Tuning an antibody against a bacterial DUF3791 protein

The starting design is an antibody Fv modelled against a largely helical face of a bacterial DUF3791 domain-containing protein. Every structure and binding outcome here comes from computation rather than experiment.

Target: MQQEATHIFRAIDDKLMEFVVFAIESAAQKTGIPAPVLYNRLEKVDLITRYLIEGYDMLHTQSREYIADTLIEALDNWERYYKEKEKQS

Starting design: VH: QVQLVQSGAEVKKPGSSVKVSCKASGGSINNHAISWVRQAPGQGLEYLGWIIPLNGLTKYNEKFKGRVTITADKSTSTAYMELSSLRSEDTAVYYCARIMENPIYPEDDDAYWGQGTMVTVSS VL: DVVMTQSPLSLPVTLGQPASISCRSSQSLSYRSRYAYLYWFQQRPGQSPRRLIYKVSNRDSGVPDRFSGSGSGTDFTLKISRVEAEDVGVYYCMQSLRGTLTFGQGTKLEIK

The predicted pose of the binder on its target:
């Protein structure tokens, strides 16, 4: 049971990690921002988890352009949101 | 505040089609999933499908695949649901609703339902 | 497909008393996420449904704090701490895992 569950998680994790890399690299190519910089910005606002991982089933069948565009939009929105919150005392 | 305003009631014959509209007023819904849900008289809620108007992404309930078509016009913030090959069992109130969150927008956790559109299928 | 099963289907309650509605899913609603994709709706007689709770336990704006949601995995509960006359209606749980929506059968709450 535990061994079988671990194997399943590793197989799923591999597909998820491949998708996460693909999405970030696609956004990097579109924006000209280095992929490691984008990864760090995305992680800081929790978009790796809340968008890419949680949305995998719906996103991975979409075009590269759609994935890149929506990821960039989400990043801009969430960074603006937290910047506005930091202005609040 | 955003309101979802649906087209008026319809009476249809078996075998025909119906197209219900759902227009947002007081704001845009182009970036949100707009779901279609129906309720037969005295029955529960049944999901038909949803669309994100901005890019046309759709998802359908497999039970209705082939009979339901969901579209949108983002210039008017209007979603449409068309149900074909109508039967008496399709008599229901049809709702459009924004009821799922969209992680692209951090402050967008509000939910709205249209007023409903009664569709009556009778011979 | 995820099946949502509510109990009870009929819930007569005395005014001022608590009420509890159970919702069970055929699959865990926490797939790869720290969030569970479970929602509660209220439909008063003659009205459109209204969302009360999103992601298990978060109350929508304007929803009284006598409503609370809890649960995890496959078992979820909506509680009303003290039932009021305006709470009459049908309550639905809904899941949105993988973008497919499924509603429970509904629980009709009545004042006895």
């Amino acid at each position: 049971m535990q061994q079988e569950a671990t194997h399943i998680f590793r197989a799923i994790d591999d597909k998820l990690m491949e998708f996460v890399v693909f999405a970030i690299e696609s956004a990097a190519q579109k924006t000209g921002i280095p992929a490691p910089v984008l990864y760090n910005r995305l992680e800081k606002v929790d978009l790796i988890t809340r968008y890419l991982i949680e949305g995998y089933d719906m996103l991975h069948t979409q075009s590269r352009e759609y994935i890149a565009d929506t990821l960039i939009e989400a990043l801009d929105n969430w960074e603006r949101y937290y910047k506005e919150k930091e202005k609040q005392s | 505040q955003v309101q979802l305003v649906q087209s008026g009631a319809e009476v249809k014959k078996p075998g025909s089609s119906v197209k219900v509209s759902c227009k947002a007023s007081g704001g845009s819904i182009n970036n949100h999933a707009i779901s279609w849900v129906r309720q037969a008289p005295g029955q529960g809620l049944e999901y038909l499908g949803w669309i994100i108007p901005l890019n046309g992404l759709t998802k359908y309930n497999e039970k209705f695949k082939g009979r339901v078509t969901i579209t949108a016009d983002k210039s008017t913030s209007t979603a449409y649901m068309e149900l074909s090959s109508l039967r008496s069992e399709d008599t229901a109130v049809y709702y459009c609703a924004r009821i799922m969150e969209n992680p692209i927008y951090p402050e967008d956790d509000d939910a709205y339902w249209g007023q409903g559109t009664m569709v009556t299928v009778s011979s | 497909d995820v099946v949502m099963t509510q109990s009870p289907l009929s819930l007569p309650v005395t005014l001022g008393q608590p009420a509890s509605i159970s919702c069970r899913s055929s699959q865990s609603l926490s797939y790869r996420s720290r969030y569970a994709y479970l929602y509660w709706f209220q439909q008063r007689p003659g009205q459109s449904p209204r969302r009360l709770i999103y992601k298990v336990s978060n109350r929508d704006s304007g929803v009284p704090d006598r409503f609370s949601g809890s649960g995890s995995g496959t078992d979820f509960t909506l509680k009303i701490s003290r039932v009021e006359a305006e709470d009459v209606g049908v309550y639905y749980c809904m899941q949105s895992l993988r973008g497919t929506l499924t509603f429970g059968q509904g629980t009709k709450l009545e004042i006895k």

Residues are numbered sequentially along each chain, not by an antibody scheme. Heavy-chain P103, I104, Y105 and P106, in CDR-H3, lie against target Y51 and the stretch from T70 to Y81. Heavy-chain W50, N55 and L57 meet target M58, Y66 and Q62, respectively. Light-chain Y35 rests on target E54, while light-chain R34 and R98 form salt bridges with target D46 and D57. Each trial is compared with the parent sequence, the best design so far.

1. A colleague thinks heavy-chain P103F with light-chain R32Y weakens binding. Does it? Prediction: Yes, and the parent sequence stays. The proline lies against target Y51 and makes a backbone hydrogen bond to W78, while the arginine only grazes target I53. The variant cannot be placed reliably, so its contacts offer no explanation.

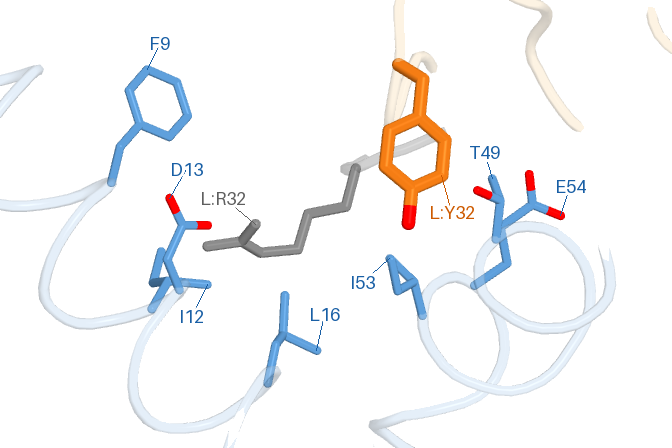
Light-chain R32Y, overlaid on the earlier pose near target I12, T49 and I53, with the old side chain gray, the new one orange and target residues blue. Each close-up shows one of several predicted models, with close polar atoms joined by dashes; the text counts only contacts that most of the models share.

2. What is the expected outcome of heavy-chain N55I with light-chain R98V? Prediction: Probably much weaker binding. The asparagine touches target Y66, and the arginine pairs with target D57. Valine cannot make that salt bridge, which may matter, but the variant's pose is uncertain and neither mutation is tested alone.

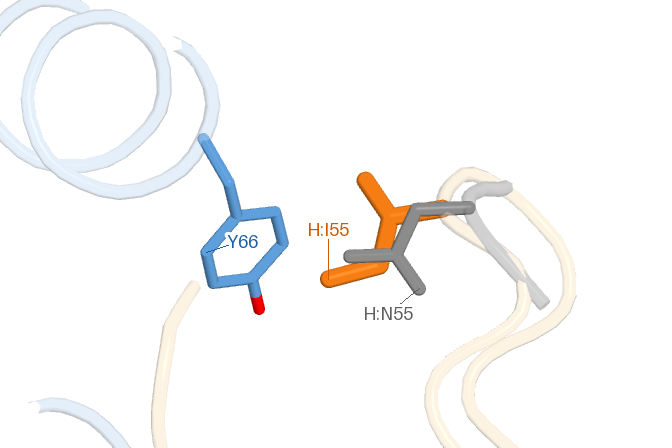
Heavy-chain N55I, overlaid on the earlier pose beside target Y66.

3. Would you expect light-chain R32G to loosen the antibody's hold? Prediction: No, the hold is about the same. Arginine brushes target I53 and glycine brushes T49, so this side chain seems to contribute little. The mutation is not kept.

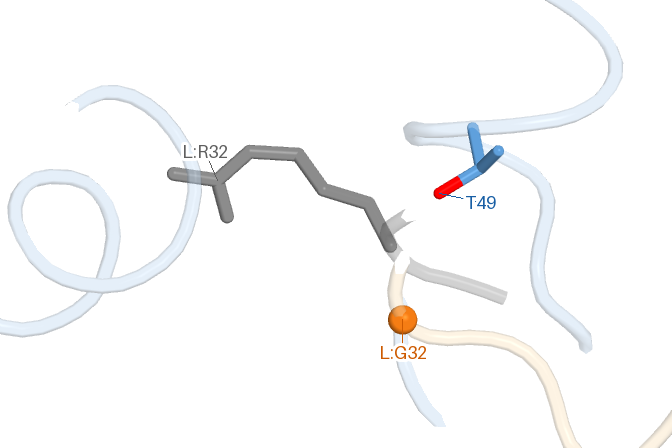
Light-chain R32G near target T49, with the old binder overlaid on the new pose.

4. Is it true that heavy-chain I104K binds more poorly than the parent sequence? Prediction: No, binding is comparable, and isoleucine stays. Lysine preserves the contacts with target Y51, E73, A74 and N77, hydrogen-bonds to T70 and adds a salt bridge with E73. Its long carbon chain may stand in for isoleucine, with the cost of partly burying a charge offsetting the new bonds.

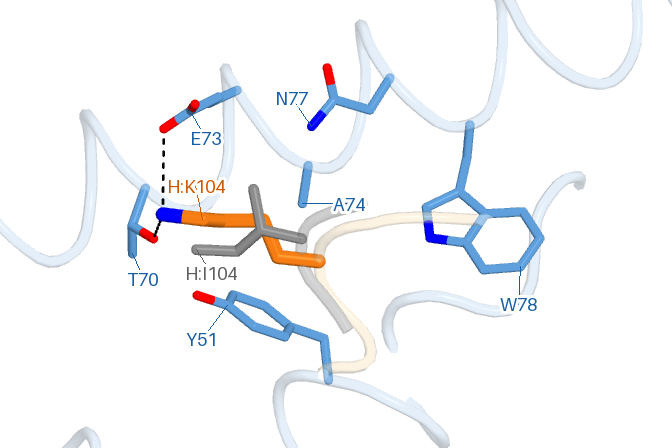
Heavy-chain I104K among target Y51, T70, E73, A74 and N77.

5. What should light-chain G99L do to binding? Prediction: Probably improve it greatly, making this the new parent sequence. Glycine hardly reaches target M58, whereas leucine packs against it, plausibly burying more of the greasy methionine. Heavy-chain K59 also gains contact with target M58, and light-chain Y37 with target R50.

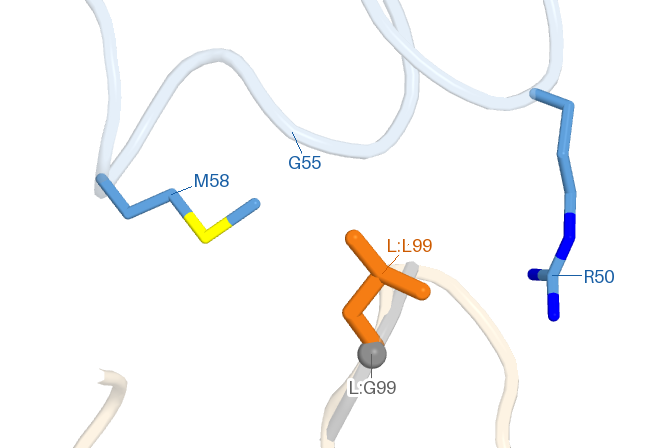
Light-chain G99L near target R50, G55 and M58, with the old binder overlaid on the new pose.

6. Would heavy-chain N55F with light-chain R32Y loosen the hold? Prediction: No, it tightens, and both are carried forward. The asparagine only skims target Y66 and T70, while phenylalanine packs against E73 and makes a backbone hydrogen bond to Y66. Light-chain position 32 trades hydrogen bonds to target A11 and T49 for faint contact with E43 and D46. Heavy-chain D108 also gains a hydrogen bond to target Y81, and neither mutation can claim sole credit.

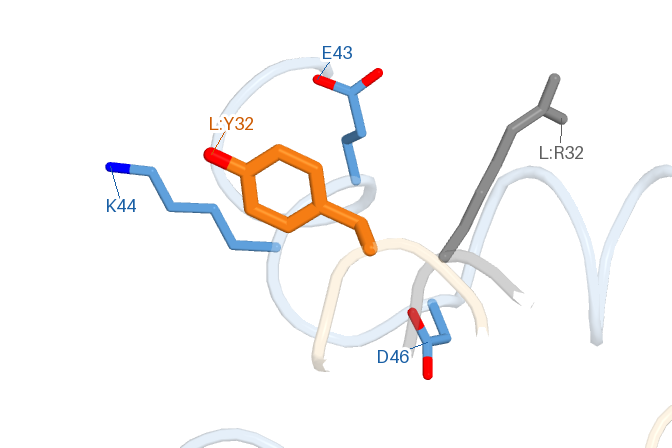
Light-chain R32Y near target E43, K44 and D46, with the old binder overlaid on the new pose.

7. Does heavy-chain Y105V with light-chain Y35F bind more poorly, as a colleague suspects? Prediction: Yes, far more poorly. Valine scarcely reaches target N77, where the heavy-chain tyrosine rests. The light-chain tyrosine lies against target Y81 and Y82, but phenylalanine finds no lasting contact. Heavy-chain D108 also loses target Y81 and K85, suggesting that this whole edge loosens.

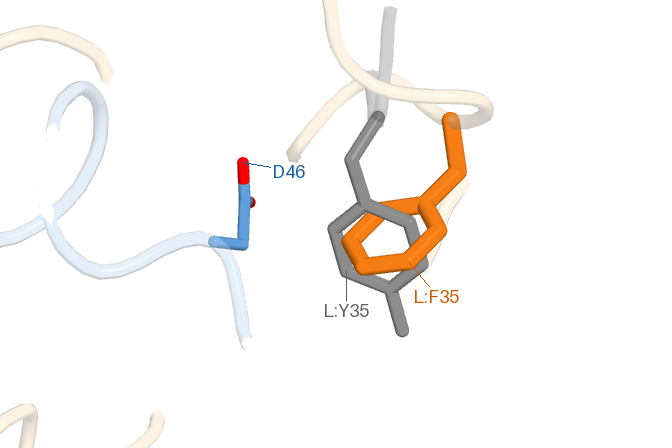
Light-chain Y35F near target D46, with the old binder overlaid on the new pose.

8. What is the likely effect of heavy-chain L57V? Prediction: Probably greatly diminished binding. Both residues touch target M58 and Y66, so their partners alone do not explain the drop. The shorter, beta-branched valine may shift the loop, since heavy-chain F55 loses its backbone hydrogen bond to target Y66.

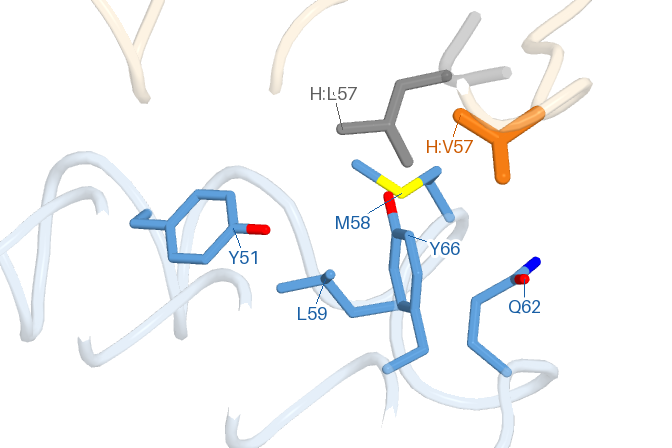
Heavy-chain L57V among target M58, L59, Q62 and Y66.

9. Would you expect heavy-chain E107S with light-chain S96D to weaken the grip? Prediction: No, it strengthens, and both join the parent sequence. Heavy-chain position 107 goes from no stable contact to a light touch on target Y81. The light-chain aspartate replaces serine's hydrogen bonds to target R50 with a salt bridge, while heavy-chain E101 loses its own bridge to that arginine. Either mutation could be responsible.

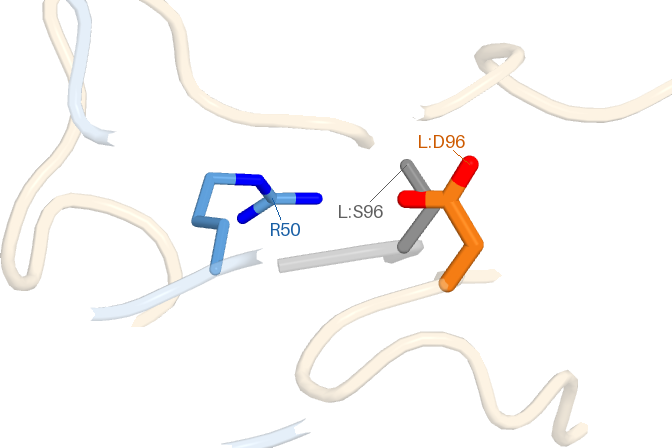
Light-chain S96D beside target R50.

10. Is it true that heavy-chain P103I with light-chain K55M weakens binding? Prediction: Yes, severely. Isoleucine keeps proline's backbone hydrogen bond to target W78 and adds packing against L47, R50 and Y51. Methionine touches target Y81 but gives up lysine's hydrogen bond to it. Losing that bond, or proline's rigidity, may outweigh the added contacts.

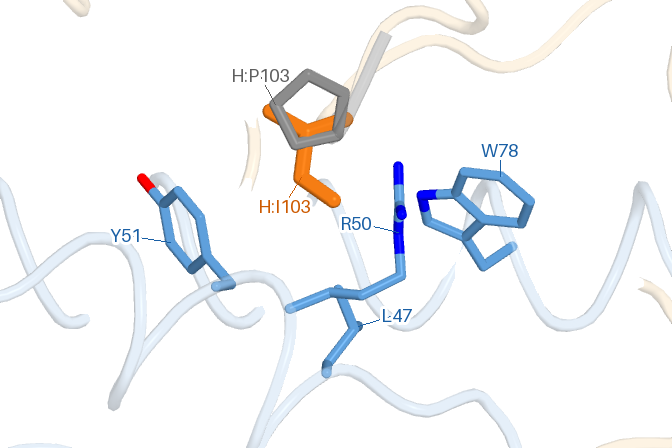
Heavy-chain P103I among target L47, R50, Y51 and W78.

11. What outcome is expected from heavy-chain W50M? Prediction: Probably diminished binding. Tryptophan lies against target M58, while methionine makes no consistent contact. Light-chain L99 picks up packing on target M58, but apparently cannot make up for the broad aromatic ring.

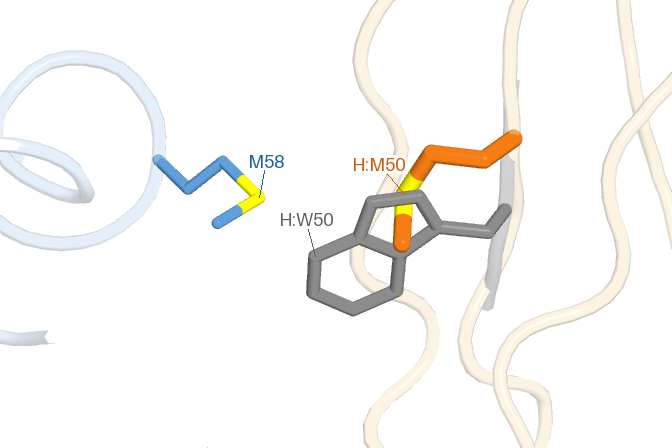
Heavy-chain W50M beside target M58.

12. Would heavy-chain T58N with light-chain S33T loosen the hold? Prediction: No, it is essentially unchanged, and neither is kept. Heavy-chain position 58 only grazes target M58 either way. The light-chain threonine packs against target D46 and R50, where serine just brushes D46, but the extra contact brings no evident gain.

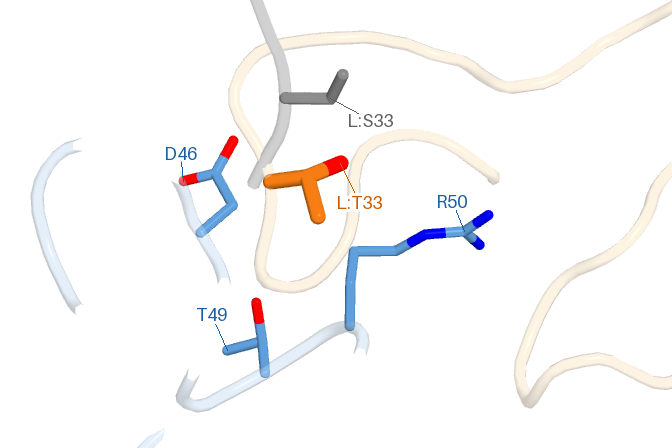
Light-chain S33T near target D46, T49 and R50.

13. A colleague expects heavy-chain P103F alone to bind more poorly. Does it? Prediction: Yes, by a wide margin. Phenylalanine retains the backbone hydrogen bond to target W78 and adds packing against Y51 and M58. However, heavy-chain I104 loses contact with target E73, and light-chain Y35 and K55 lose their links to target Y82 and Y81. Proline probably holds the loop in a shape that suits the surrounding contacts.

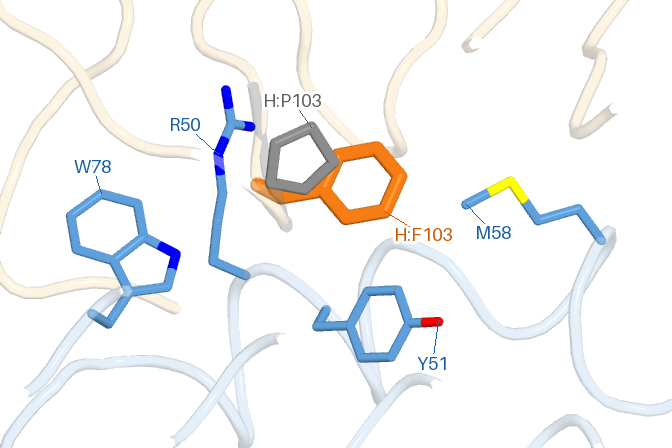
Heavy-chain P103F among target R50, Y51, M58 and W78.

14. What should follow from the reversal light-chain D96S? Prediction: Probably unchanged binding, so aspartate stays. The salt bridge with target R50 gives way to a backbone hydrogen bond. The bridge therefore seems dispensable, which suggests that heavy-chain E107S supplies much of the gain in trial 9.

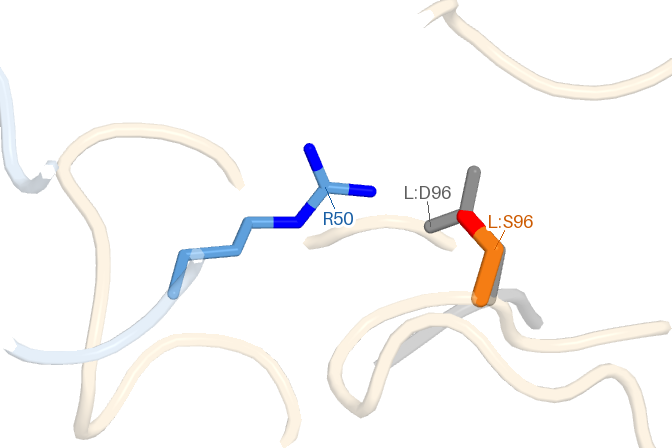
Light-chain D96S beside target R50.

15. Would you expect heavy-chain P106L with light-chain Y37E to loosen the grip? Prediction: Yes, sharply. Leucine keeps proline's contacts with target W78 and Y81 but exchanges N77 for Y82. Glutamate touches target R50, as tyrosine does, and adds a salt bridge. Light-chain contacts with target Y81 and Y82 disappear, perhaps displaced by the leucine, though either mutation could be at fault.

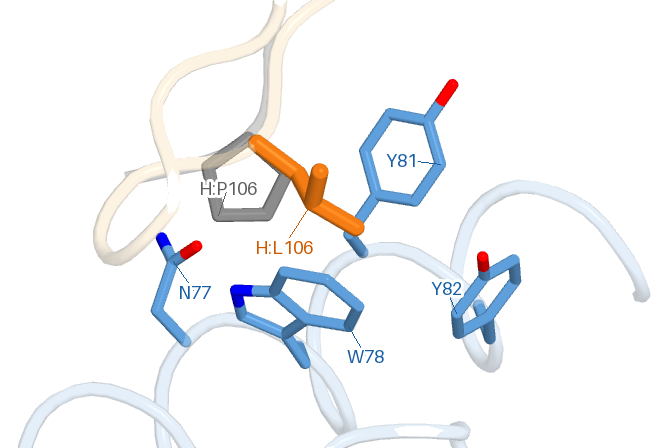
Heavy-chain P106L among target N77, W78, Y81 and Y82.

16. Is light-chain R34F a poorer binder than the parent sequence? Prediction: No, the two are comparable, and arginine stays. Both side chains rest on target Y82, and phenylalanine also reaches D46. A positive charge appears unnecessary here.

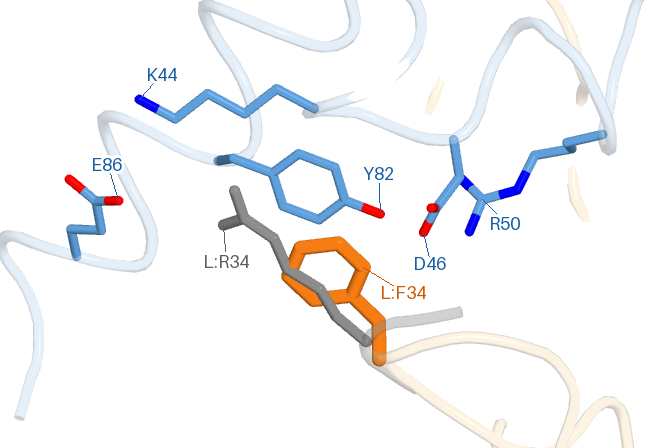
Light-chain R34F near target D46, R50 and Y82.

17. What is the expected effect of light-chain S33A? Prediction: Probably no real change, so serine stays. Serine makes only glancing contact with target D46, while alanine forms a backbone hydrogen bond to it. The hydroxyl group seems to matter little.

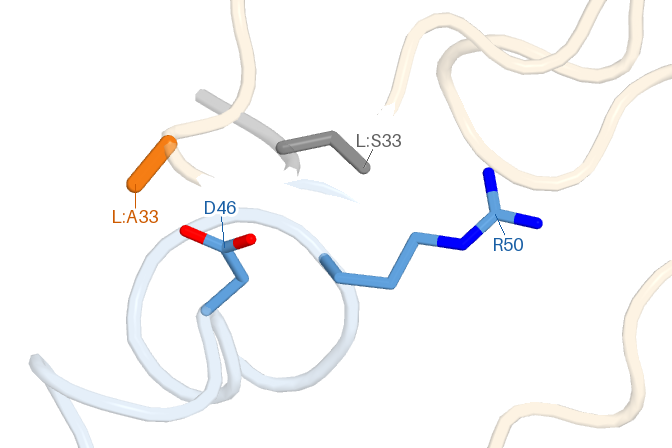
Light-chain S33A near target D46 and R50.

The best design overall comes from trial 9 and is predicted to bind far better than the start, with a confidently modelled interface. It carries heavy-chain N55F and E107S with light-chain R32Y, S96D and G99L.

Final design: VH: QVQLVQSGAEVKKPGSSVKVSCKASGGSINNHAISWVRQAPGQGLEYLGWIIPLFGLTKYNEKFKGRVTITADKSTSTAYMELSSLRSEDTAVYYCARIMENPIYPSDDDAYWGQGTMVTVSS VL: DVVMTQSPLSLPVTLGQPASISCRSSQSLSYYSRYAYLYWFQQRPGQSPRRLIYKVSNRDSGVPDRFSGSGSGTDFTLKISRVEAEDVGVYYCMQDLRLTLTFGQGTKLEIK

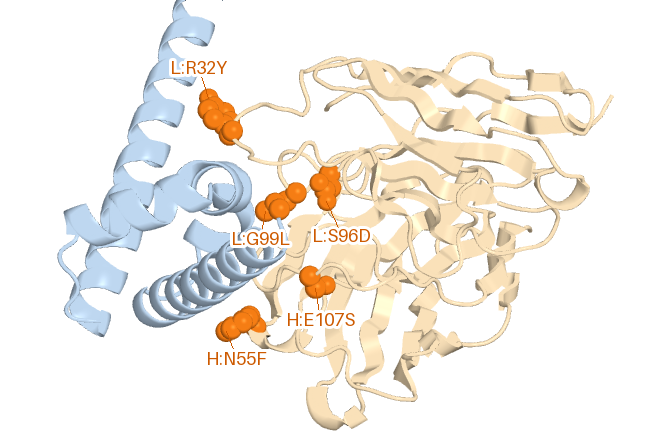
The final complex, with the target pale blue, the binder pale orange and side chains that differ from the start as orange spheres.

So what does this target want? The predictions favor substantial hydrophobic side chains around target M58 and Y66: tryptophan at heavy-chain 50 and leucines at heavy-chain 57 and light-chain 99. That last leucine brings a large predicted gain alone, although its contact with target M58 comes and goes in later models. Phenylalanine at heavy-chain 55 and a small, neutral serine at heavy-chain 107 also belong to the favored design, though each arrives as half of a pair.

Along the target helix from E73 to Y82, the predictions favor keeping proline at heavy-chain 103 and a side chain that packs well, isoleucine or lysine, at 104. Paired mutations give more tentative support to heavy-chain Y105 and P106 and light-chain Y35, Y37, K55 and R98. Light-chain 33, 34 and 96 tolerate the alternatives tried.

The changes to avoid are trimming heavy-chain W50 or L57 and putting bulky residues in place of the CDR-H3 prolines tested. An added salt bridge or a longer list of contacts does not by itself mean better predicted binding.